The site on this target, a DUF5666 domain-containing protein from Acinetobacter, poses a problem of mixed chemistry. Its loops are rich in glutamate, which is costly to pull out of water, while its strands present small polar groups beside aliphatic and aromatic ones. A binder has to accommodate both kinds of surface at once.

Target sequence: MKFLNLLAVISMLSMSSAYAATLNVKMKKNTQWGEESAQLVTDKGLISIYALELTKKQANDLNTLKKGNCVQIKAKDQTLEKSEGVISIMEFESAKTVKCK

The starting binder is an antibody Fv: VH: QVQLQQSGPRLVRPSQTLSLTCAISGDSVSSIRTALSWIRQSPSRGLEWLGRTIYSRRRRNDYAVSVKSRITVNPDTSRNQFTLQLNSVTPEDTALYYCARRKINDGATEIWGQGTLVTVSS VL: QSALTQPASVSGSPGQSITISCTGTSSDVGRHNFGSWYQQHPDKAPKVLLYEVSKRPSGVSSRFSGSKSGNTASLTISGLQAEDQADYHCSSRANSRTYVFGGGTKLTVL

This is the structural model for those sequences.
């Protein structure tokens, strides 16, 4: 009882920090930058990425994305829900250009 | 329609804590991508951004350097409100205080409260 | 002293166009799409006119337009009207996490 419950709690806490959501999109415009977000206009709608905690590498990787690029976006957000036509990412991890399917 | 209603004392003595409340209607204080901010205005300083809180997986706070050691902005989800606490006030903290709310990627959603004039004196 | 520099006052006659400047640095106004403009009538809270340099909320007249060159943002009001008489404030992100305002500009409609 006690050991199993402890393991379950530890496992859930570890897994919450390891979650990663993945989006595969095609860029319709080069990356745009607001005061608080990087804005990706894509085939799956507008993706808004909270920018105020991006590392230099993360910001650079986003800034290199161009219209027509196929991009894999990874985030630690538990869910990526579309609200008012926008998919919001608060815990951005990485973006890379990939081969278009 | 989102609306903000401010409340709090209008007179605070030096060295005390200034506490102001901003009630939100038409949206949740814990809505994702929502920034909840405090700004003040005085004749000598104009508008001064003081700080904000943003909710995502966790709560994030950002404060102006000038007040960082004295300020706290806290949500109260049970009352759908957020508060400003400014410790150790002086007469230089006399100002018209505003709360504001906006969605991170949508400045068109920015709404300000009506303002609360706070005087710091004995 | 405001972090962003605006003229203290500007005046114009009805029907004219006027421009209000807001000068910062390459670390704030000069970055990306930083810059917002607010209109404030006497005894009222500021209202957003423009955000991200030139984006206009619905309900804001197309007579209000924004642009930016280098470290200077500009608000242009065309077809000036009596109700445009107000204070105008610019703002920008100042570093990774904070924001600053300009000193404000009083617009008088003659």
């Amino acid at each position: 009882m006690k050991f199993l419950n402890l393991l379950a709690v530890i496992s859930m806490l570890s897994m919450s920090s390891a979650y990663a959501a993945t989006l595969n999109v095609k860029m319709k415009k080069n990356t745009q930058w607001g005061e608080e977000s990087a804005q990706l206009v894509t085939d799956k709608g507008l993706i808004s990425i909270y920018a105020l905690e991006l590392t230099k590498k993360q910001a650079n990787d986003l800034n290199t994305l161009k219209k027509g690029n196929c991009v894999q976006i990874k985030a630690k957000d538990q869910t990526l829900e579309k609200s008012e036509g926008v998919i919001s990412i608060m815990e951005f991890e990485s973006a890379k250009t990939v081969k278009c399917k | 329609q989102v609306q903000l209603q401010q409340s709090g004392p209008r007179l605070v003595r030096p060295s005390q804590t200034l506490s102001l409340t901003c009630a939100i209607s038409g949206d949740s204080v814990s809505s994702i991508r929502t920034a909840l901010s405090w700004i003040r205005q005085s004749p000598s300083r104009g508008l001064e951004w003081l700080g904000r809180t943003i909710y995502s997986r966790r709560r994030r706070n950002d404060y102006a350097v000038s007040v960082k050691s004295r300020i706290t902005v806290n949500p109260d989800t049970s009352r759908n409100q957020f508060t400003l606490q400014l410790n150790s006030v002086t007469p230089e903290d006399t100002a018209l205080y505003y709360c504001a709310r906006r969605k991170i990627n949508d400045g068109a959603t920015e709404i300000w409260g009506q303002g609360t004039l706070v005087t710091v004196s004995s | 002293q405001s972090a962003l520099t605006q003229p203290a006052s500007v005046s114009g006659s009805p029907g004219q166009s006027i421009t209000i400047s807001c000068t910062g640095t390459s670390s704030d106004v000069g970055r990306h799409n930083f810059g917002s403009w607010y209109q404030q009538h006497p005894d009222k809270a500021p209202k957003v006119l423009l955000y991200e340099v030139s984006k206009r909320p619905s309900g804001v007249s197309s007579r209000f337009s924004g642009s930016k060159s280098g470290n200077t943002a500009s608000l242009t009001i065309s077809g000036l009207q009596a109700e445009d008489q107000a204070d105008y404030h610019c703002s920008s992100r100042a570093n990774s996490r904070t924001y600053v305002f300009g000193g404000g500009t009083k617009l008088t409609v003659l």

Every structure and outcome here is computed, so better and worse refer to predictions and not to measured affinities. The prefixes H: and L: mark the binder's heavy and light chains, and unprefixed residues belong to the target. Numbering is sequential along each chain. Each variant is built on the best design so far, the current lead, and compared with it.

## Variant 1: H:N105K and L:H32W

In the starting design, H:N105 of CDR-H3 rests against S37 and S48, and L:H32 of CDR-L1 lies on W33. With lysine and tryptophan in their places, predicted binding is far weaker. No reliable binding geometry emerges, so there are no new contacts to inspect. Both side chains grow, which makes crowding a possibility, but neither mutation can be singled out.

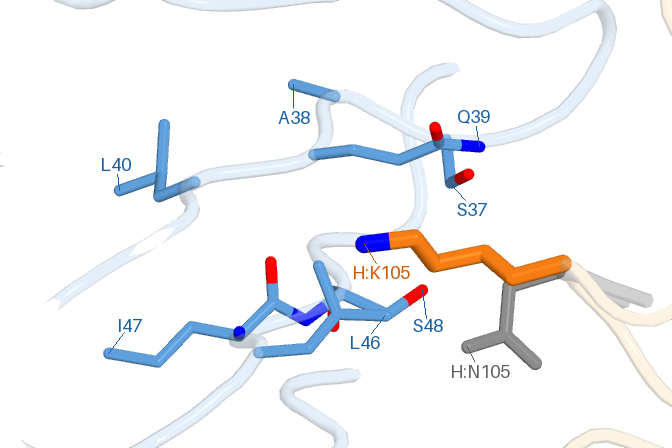
H:N105K overlaid on the earlier pose near S37, Q39 and S48, with the old side chain gray, the new one orange and target residues blue. Here and below, any dashes link polar atoms that lie close in one sampled model; a bond that most other predictions lack is treated as absent in the text.

## Variant 2: H:R57S and L:H32F

Serine replaces H:R57 of CDR-H2, which hydrogen-bonds to the K76 backbone and leans on E91, while phenylalanine replaces the histidine beside W33. The pair is predicted to bind much worse and cannot be placed on the target with confidence. Losing a long cation near a glutamate may matter, although the light-chain mutation could equally be responsible.

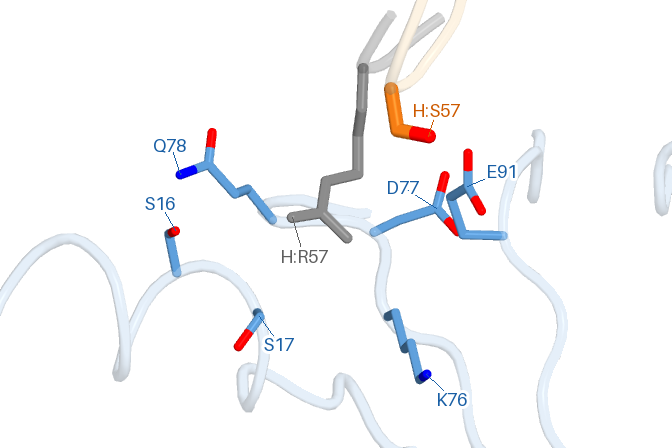
H:R57S overlaid on the earlier pose near K76, D77 and E91.

## Variant 3: H:N105S and L:F34L

Here two side chains shrink: H:N105, next to S37 and S48, and L:F34, which covers G34 and E35. The variant underperforms badly in silico, and its position on the target is uncertain. A flat ring can lie closely over a glycine-containing backbone, and branched leucine may do this less well. Serine may also fall short of the surface that asparagine reaches.

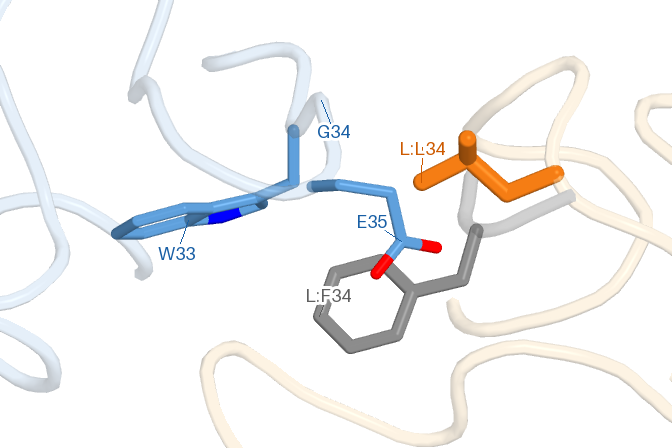
L:F34L beside target residues W33, G34 and E35.

## Variant 4: H:R57F and L:F34Y

The arginine touching K76 and E91 becomes phenylalanine, and the ring over G34 and E35 gains a hydroxyl. Together these mutations are predicted to destabilize the complex greatly. Phenylalanine's side chain cannot donate the hydrogen bond to K76, but without a trustworthy structure the cause stays open.

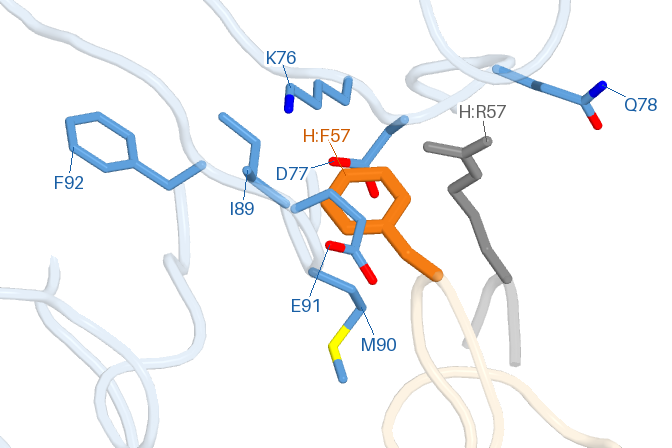
H:R57F overlaid on the earlier pose near K76, M90 and E91.

## Variant 5: H:R33K and H:I54Y

H:R33 of CDR-H1 sits against S88 and M90, whereas H:I54 of CDR-H2 only grazes Y50. Changing them to lysine and tyrosine leaves predicted binding about the same, and the starting design remains the current lead.

The lysine keeps the M90 contact and forms a salt bridge with D77, while the tyrosine packs against Y50 and hydrogen-bonds to it. However, H:D106 now lies near E84, and repulsion between these carboxylates may offset the gains.

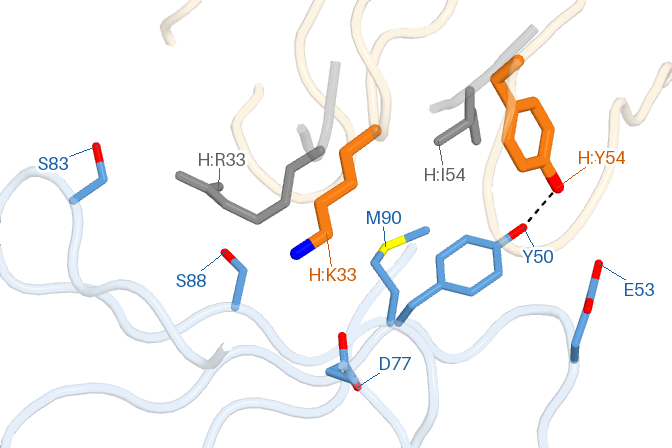
H:R33K and H:I54Y with Y50, D77, S88 and M90.

## Variant 6: L:H32V and L:F34Y

Both mutations fall in CDR-L1, where L:H32 touches W33 and L:F34 touches G34 and E35. This variant is predicted to bind better and becomes the current lead, carrying both forward.

The valine makes no lasting target contact, and the tyrosine lies against E35. Hydrogen bonds disappear between the L:N33 and W33 backbones, between L:K55 and Q39, and between the L:R93 backbone and E35, so the contacts do not explain the gain. L:F34Y also appears in variant 4, a reminder that one mutation can occur in designs with opposite outcomes.

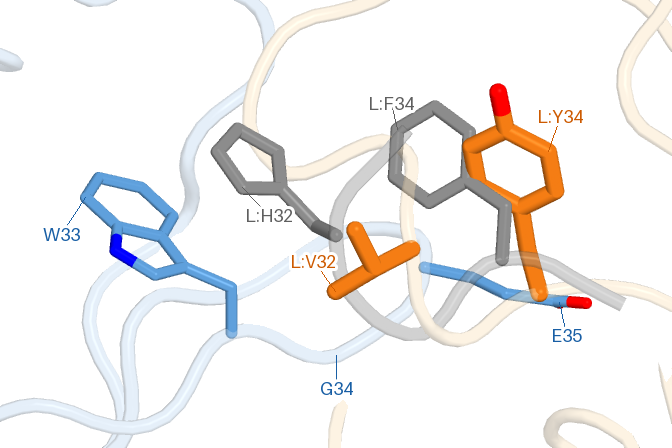
L:F34Y and L:H32V beside W33, G34 and E35.

## Variant 7: L:E52T and L:R93F

In the current lead, L:E52 of CDR-L2 brushes G34 and E35, and L:R93 of CDR-L3 hydrogen-bonds to the E35 backbone. Predicted binding is weaker with threonine and phenylalanine at these positions.

The threonine's backbone bonds to E35, and the phenylalanine contacts E35, E36 and L52. Elsewhere, H:R52 gains a hydrogen bond to Y50 and H:R102 a salt bridge to E35, but the links from H:R58 to E53 and from L:Y99 to E36 break. A nonpolar ring is plausibly a poorer neighbor than arginine for adjacent glutamates.

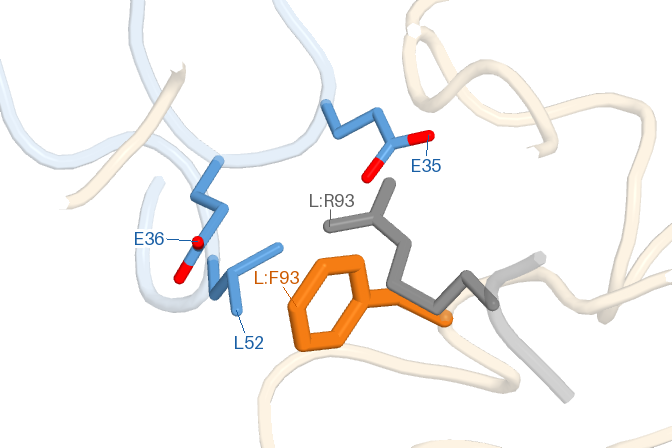
L:R93F with E35, E36 and L52.

## Variant 8: H:R52K and L:R97F

Lysine takes over from H:R52, which forms a salt bridge with E36, and phenylalanine from L:R97, which lies along L52 and E53. The result is predicted to bind far worse, with no dependable pose. One mutation removes a positive charge near an acidic loop, and the other keeps the charge but loses arginine's reach and planar hydrogen bonding. Either could be costly.

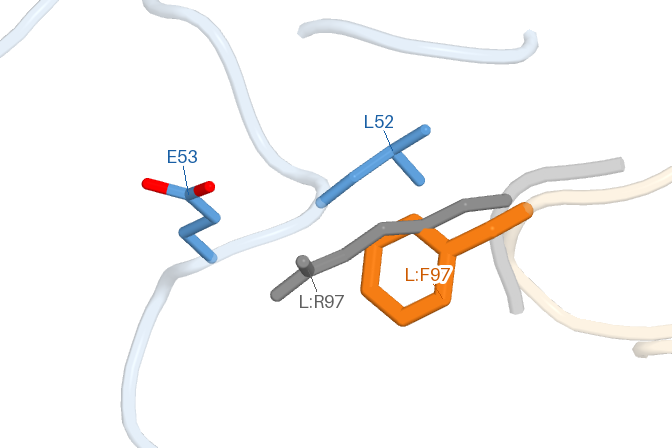
L:R97F beside L52 and E53.

## Variant 9: H:R57K and H:N105T

H:R57 now only skims K76 and E91, and H:N105 rests on S48. Lysine preserves the charge of the first and threonine the polarity of the second. The variant underperforms severely in silico and yields no convincing complex. Threonine's branch close to the backbone might disturb CDR-H3, but the modest original contacts do not account for so large a loss.

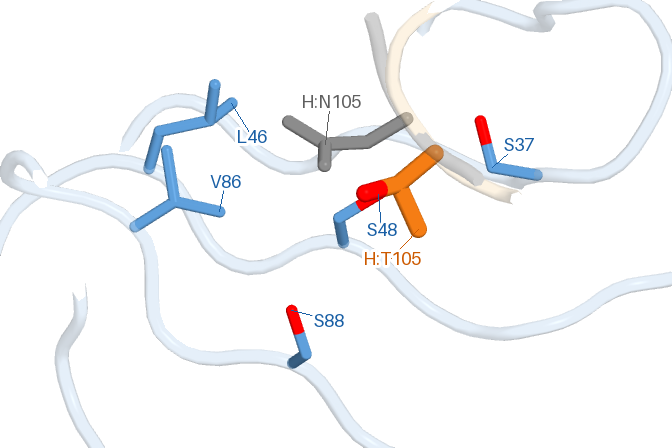
H:N105T near S37, S48 and V86.

## Variant 10: H:I54R and L:R93A

Arginine replaces H:I54, which in the current lead packs against Y50, and alanine replaces L:R93, the partner of the E35 backbone. Predicted binding is much weaker, and the binding geometry is unresolved. Net charge is unchanged, which suggests that the placement of arginines matters beyond their total.

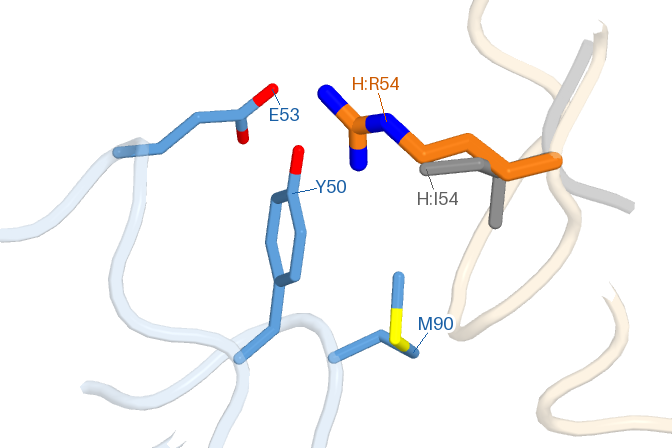
H:I54R overlaid on the earlier pose near Y50, E53 and M90.

## Variant 11: H:R60I, H:I104R and H:N105Q

H:R60 forms salt bridges with E53 and E91, packs against Y50, E53 and M90, and bonds to the M90 backbone. H:I104 touches E36 and Y50, and H:N105 touches S48. Mutating them to isoleucine, arginine and glutamine is predicted to destabilize the complex.

The isoleucine retains only the packing against Y50 and M90. The new arginine pairs with E84, and the glutamine moves onto E36 and Y50. Further salt bridges join H:R57 to E91 and H:R102 to E35, yet they may not make up for the network around H:R60.

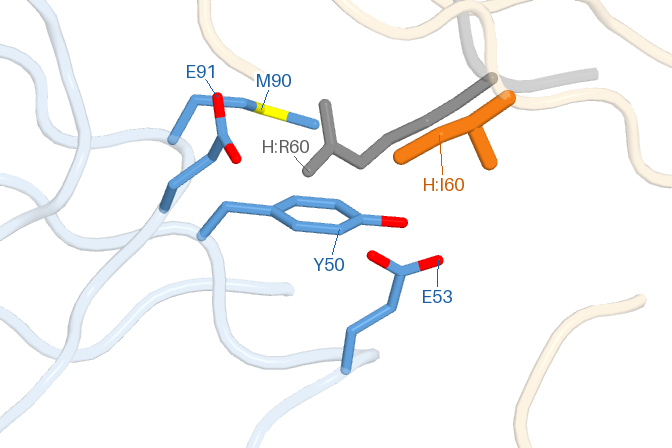
H:R60I among Y50, E53, M90 and E91.

## Variant 12: H:I32S, H:R33M and H:I104L

H:I32 has no stable target contact, H:R33 lies on S88 and M90, and H:I104 meets E36 and Y50. With serine, methionine and leucine respectively, the variant outperforms the current lead in silico, and all three mutations are kept.

The methionine spreads across S48, I49, Y50, S88 and M90. The serine lightly touches S88 and M90, and the leucine stays on Y50. Hydrogen bonds also appear from L:R97 to Y50 and from L:Y99 to E35. A flexible nonpolar side chain probably suits this uncharged patch better than arginine does, although its contribution is not isolated.

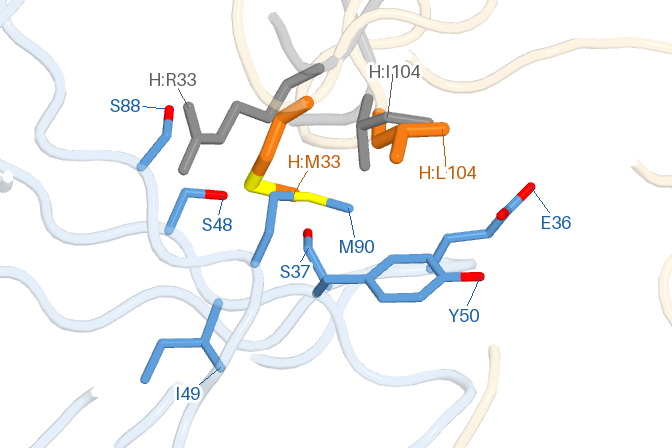
H:R33M and H:I104L with E36, S48, I49, Y50, S88 and M90.

## Variant 13: H:M33D, H:R57Y and H:R60N

Aspartate replaces the methionine on that patch, tyrosine replaces H:R57 at the K76 backbone, and asparagine replaces H:R60 between E53 and E91. Predicted binding is far weaker.

The antibody adopts a different pose, with the aspartate at T55 and the K56 backbone, the tyrosine against K56 and A59, and the asparagine scarcely reaching L52. Removing two cations and adding an anion likely makes the original acidic site a poor match.

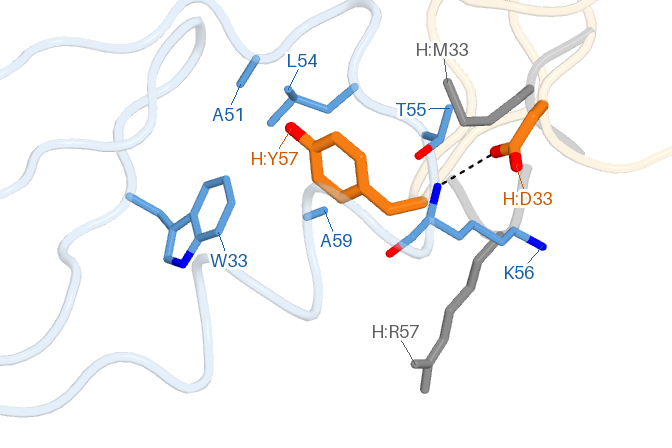
H:M33D and H:R57Y near T55, K56 and A59, with the old binder overlaid on the new pose.

## Variant 14: H:S31R and L:S96T

Neither H:S31 in CDR-H1 nor L:S96 in CDR-L3 holds a persistent contact with the target. Substituting arginine and threonine is predicted to stabilize the complex, and both pass into the current lead.

The arginine packs against E81 and S83 and forms a salt bridge with E81, which also gains a hydrogen bond from the H:S32 backbone. An unfavorable approach of H:D27 to E84 disappears, as does the bond from H:R57 to K76. The threonine still makes no regular contact, so engagement of the E81 loop is the likelier explanation, though neither mutation is tested alone.

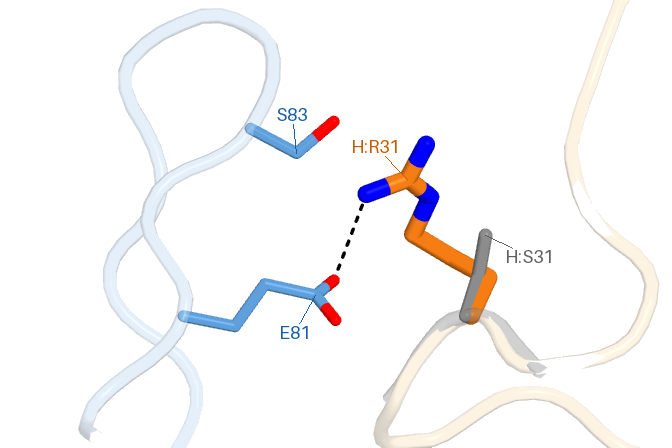
H:S31R beside E81 and S83.

## Variant 15: H:M33G and H:N105L

Glycine removes the side chain of H:M33, which spans S48, I49, Y50, S88 and M90, and leucine replaces H:N105 on S48. This variant is predicted to bind much worse.

The pose shifts, leaving the glycine in faint contact with M90 while the leucine covers S37, S48, I49 and Y50. H:S32 loses E81, and H:L104 loses a contact with E36. The leucine may be moving into space vacated by methionine, at the expense of the surrounding fit.

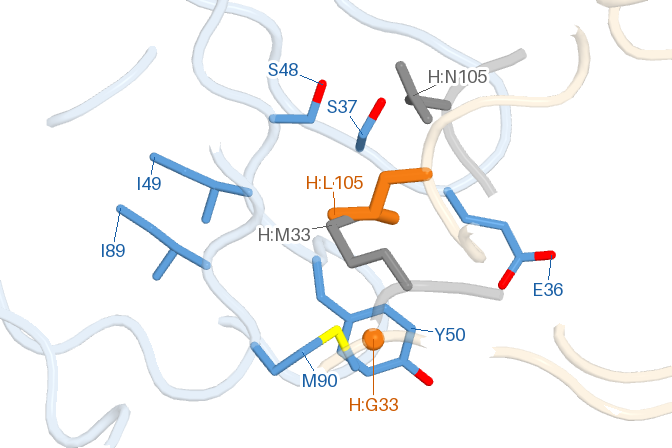
H:N105L and H:M33G with S37, S48, I49, Y50 and M90.

## Variant 16: H:S56R, H:N105Y and L:R97H

H:S56 touches M90, H:N105 touches S48, and L:R97 both hydrogen-bonds to Y50 and pairs with E53. With arginine, tyrosine and histidine in those positions, the variant underperforms in silico.

The new arginine keeps M90 and bridges to E53 and E91, but H:R60 loses its own hold on M90 and E91. The tyrosine lies on S48 and V86 with a backbone bond to Q39, and the histidine merely packs against L52. The two heavy-chain arginines seem to compete for partners while the light chain gives up a salt bridge.

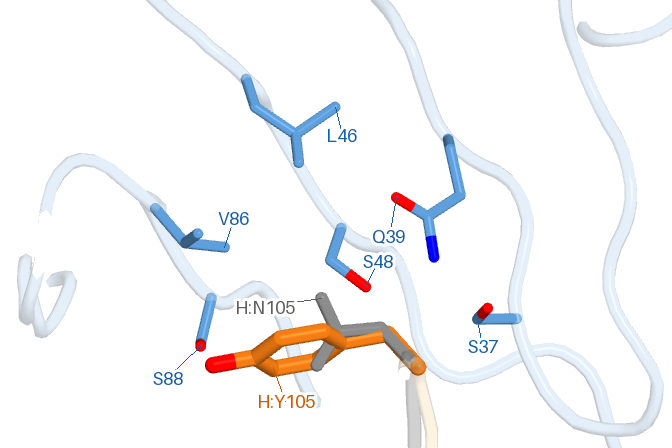
H:N105Y near Q39, S48 and V86.

## The final design

Variant 14 is the best design overall and is predicted to bind far better than the start, with a confidently modelled interface. It carries H:S31R, H:I32S, H:R33M, H:I104L, L:H32V, L:F34Y and L:S96T.

Final sequence: VH: QVQLQQSGPRLVRPSQTLSLTCAISGDSVSRSMTALSWIRQSPSRGLEWLGRTIYSRRRRNDYAVSVKSRITVNPDTSRNQFTLQLNSVTPEDTALYYCARRKLNDGATEIWGQGTLVTVSS VL: QSALTQPASVSGSPGQSITISCTGTSSDVGRVNYGSWYQQHPDKAPKVLLYEVSKRPSGVSSRFSGSKSGNTASLTISGLQAEDQADYHCSSRANTRTYVFGGGTKLTVL

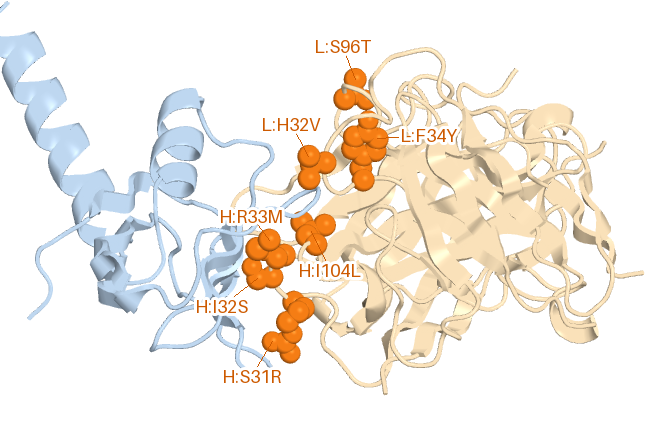
The whole final complex, with the target pale blue, the binder pale orange and side chains that differ from the start as orange spheres.

## What this target wants

The predictions favor nonpolar packing surrounded by well-placed cations, although grouped mutations make each assignment an inference. H:M33, H:I54 and H:L104 supply hydrophobic side chains for the patch around Y50 and M90. Long basic side chains meet the glutamates: H:R31 reaches E81, H:K103 reaches E84, and H:R58 and H:R60 share E53 and E91. L:R97 also engages E53, while H:R52, H:R102 and L:R93 converge on E36. The aromatic rings of L:Y34 and L:Y99 rest against E35.

The predictions also favor keeping asparagine at H:105, since every variant replacing it fares worse. The same holds for H:R57, although its final contacts offer no explanation. Changes to avoid include aspartate or glycine at H:33, removing arginines that engage the acidic loops, and adding a cation where another already serves the same glutamates.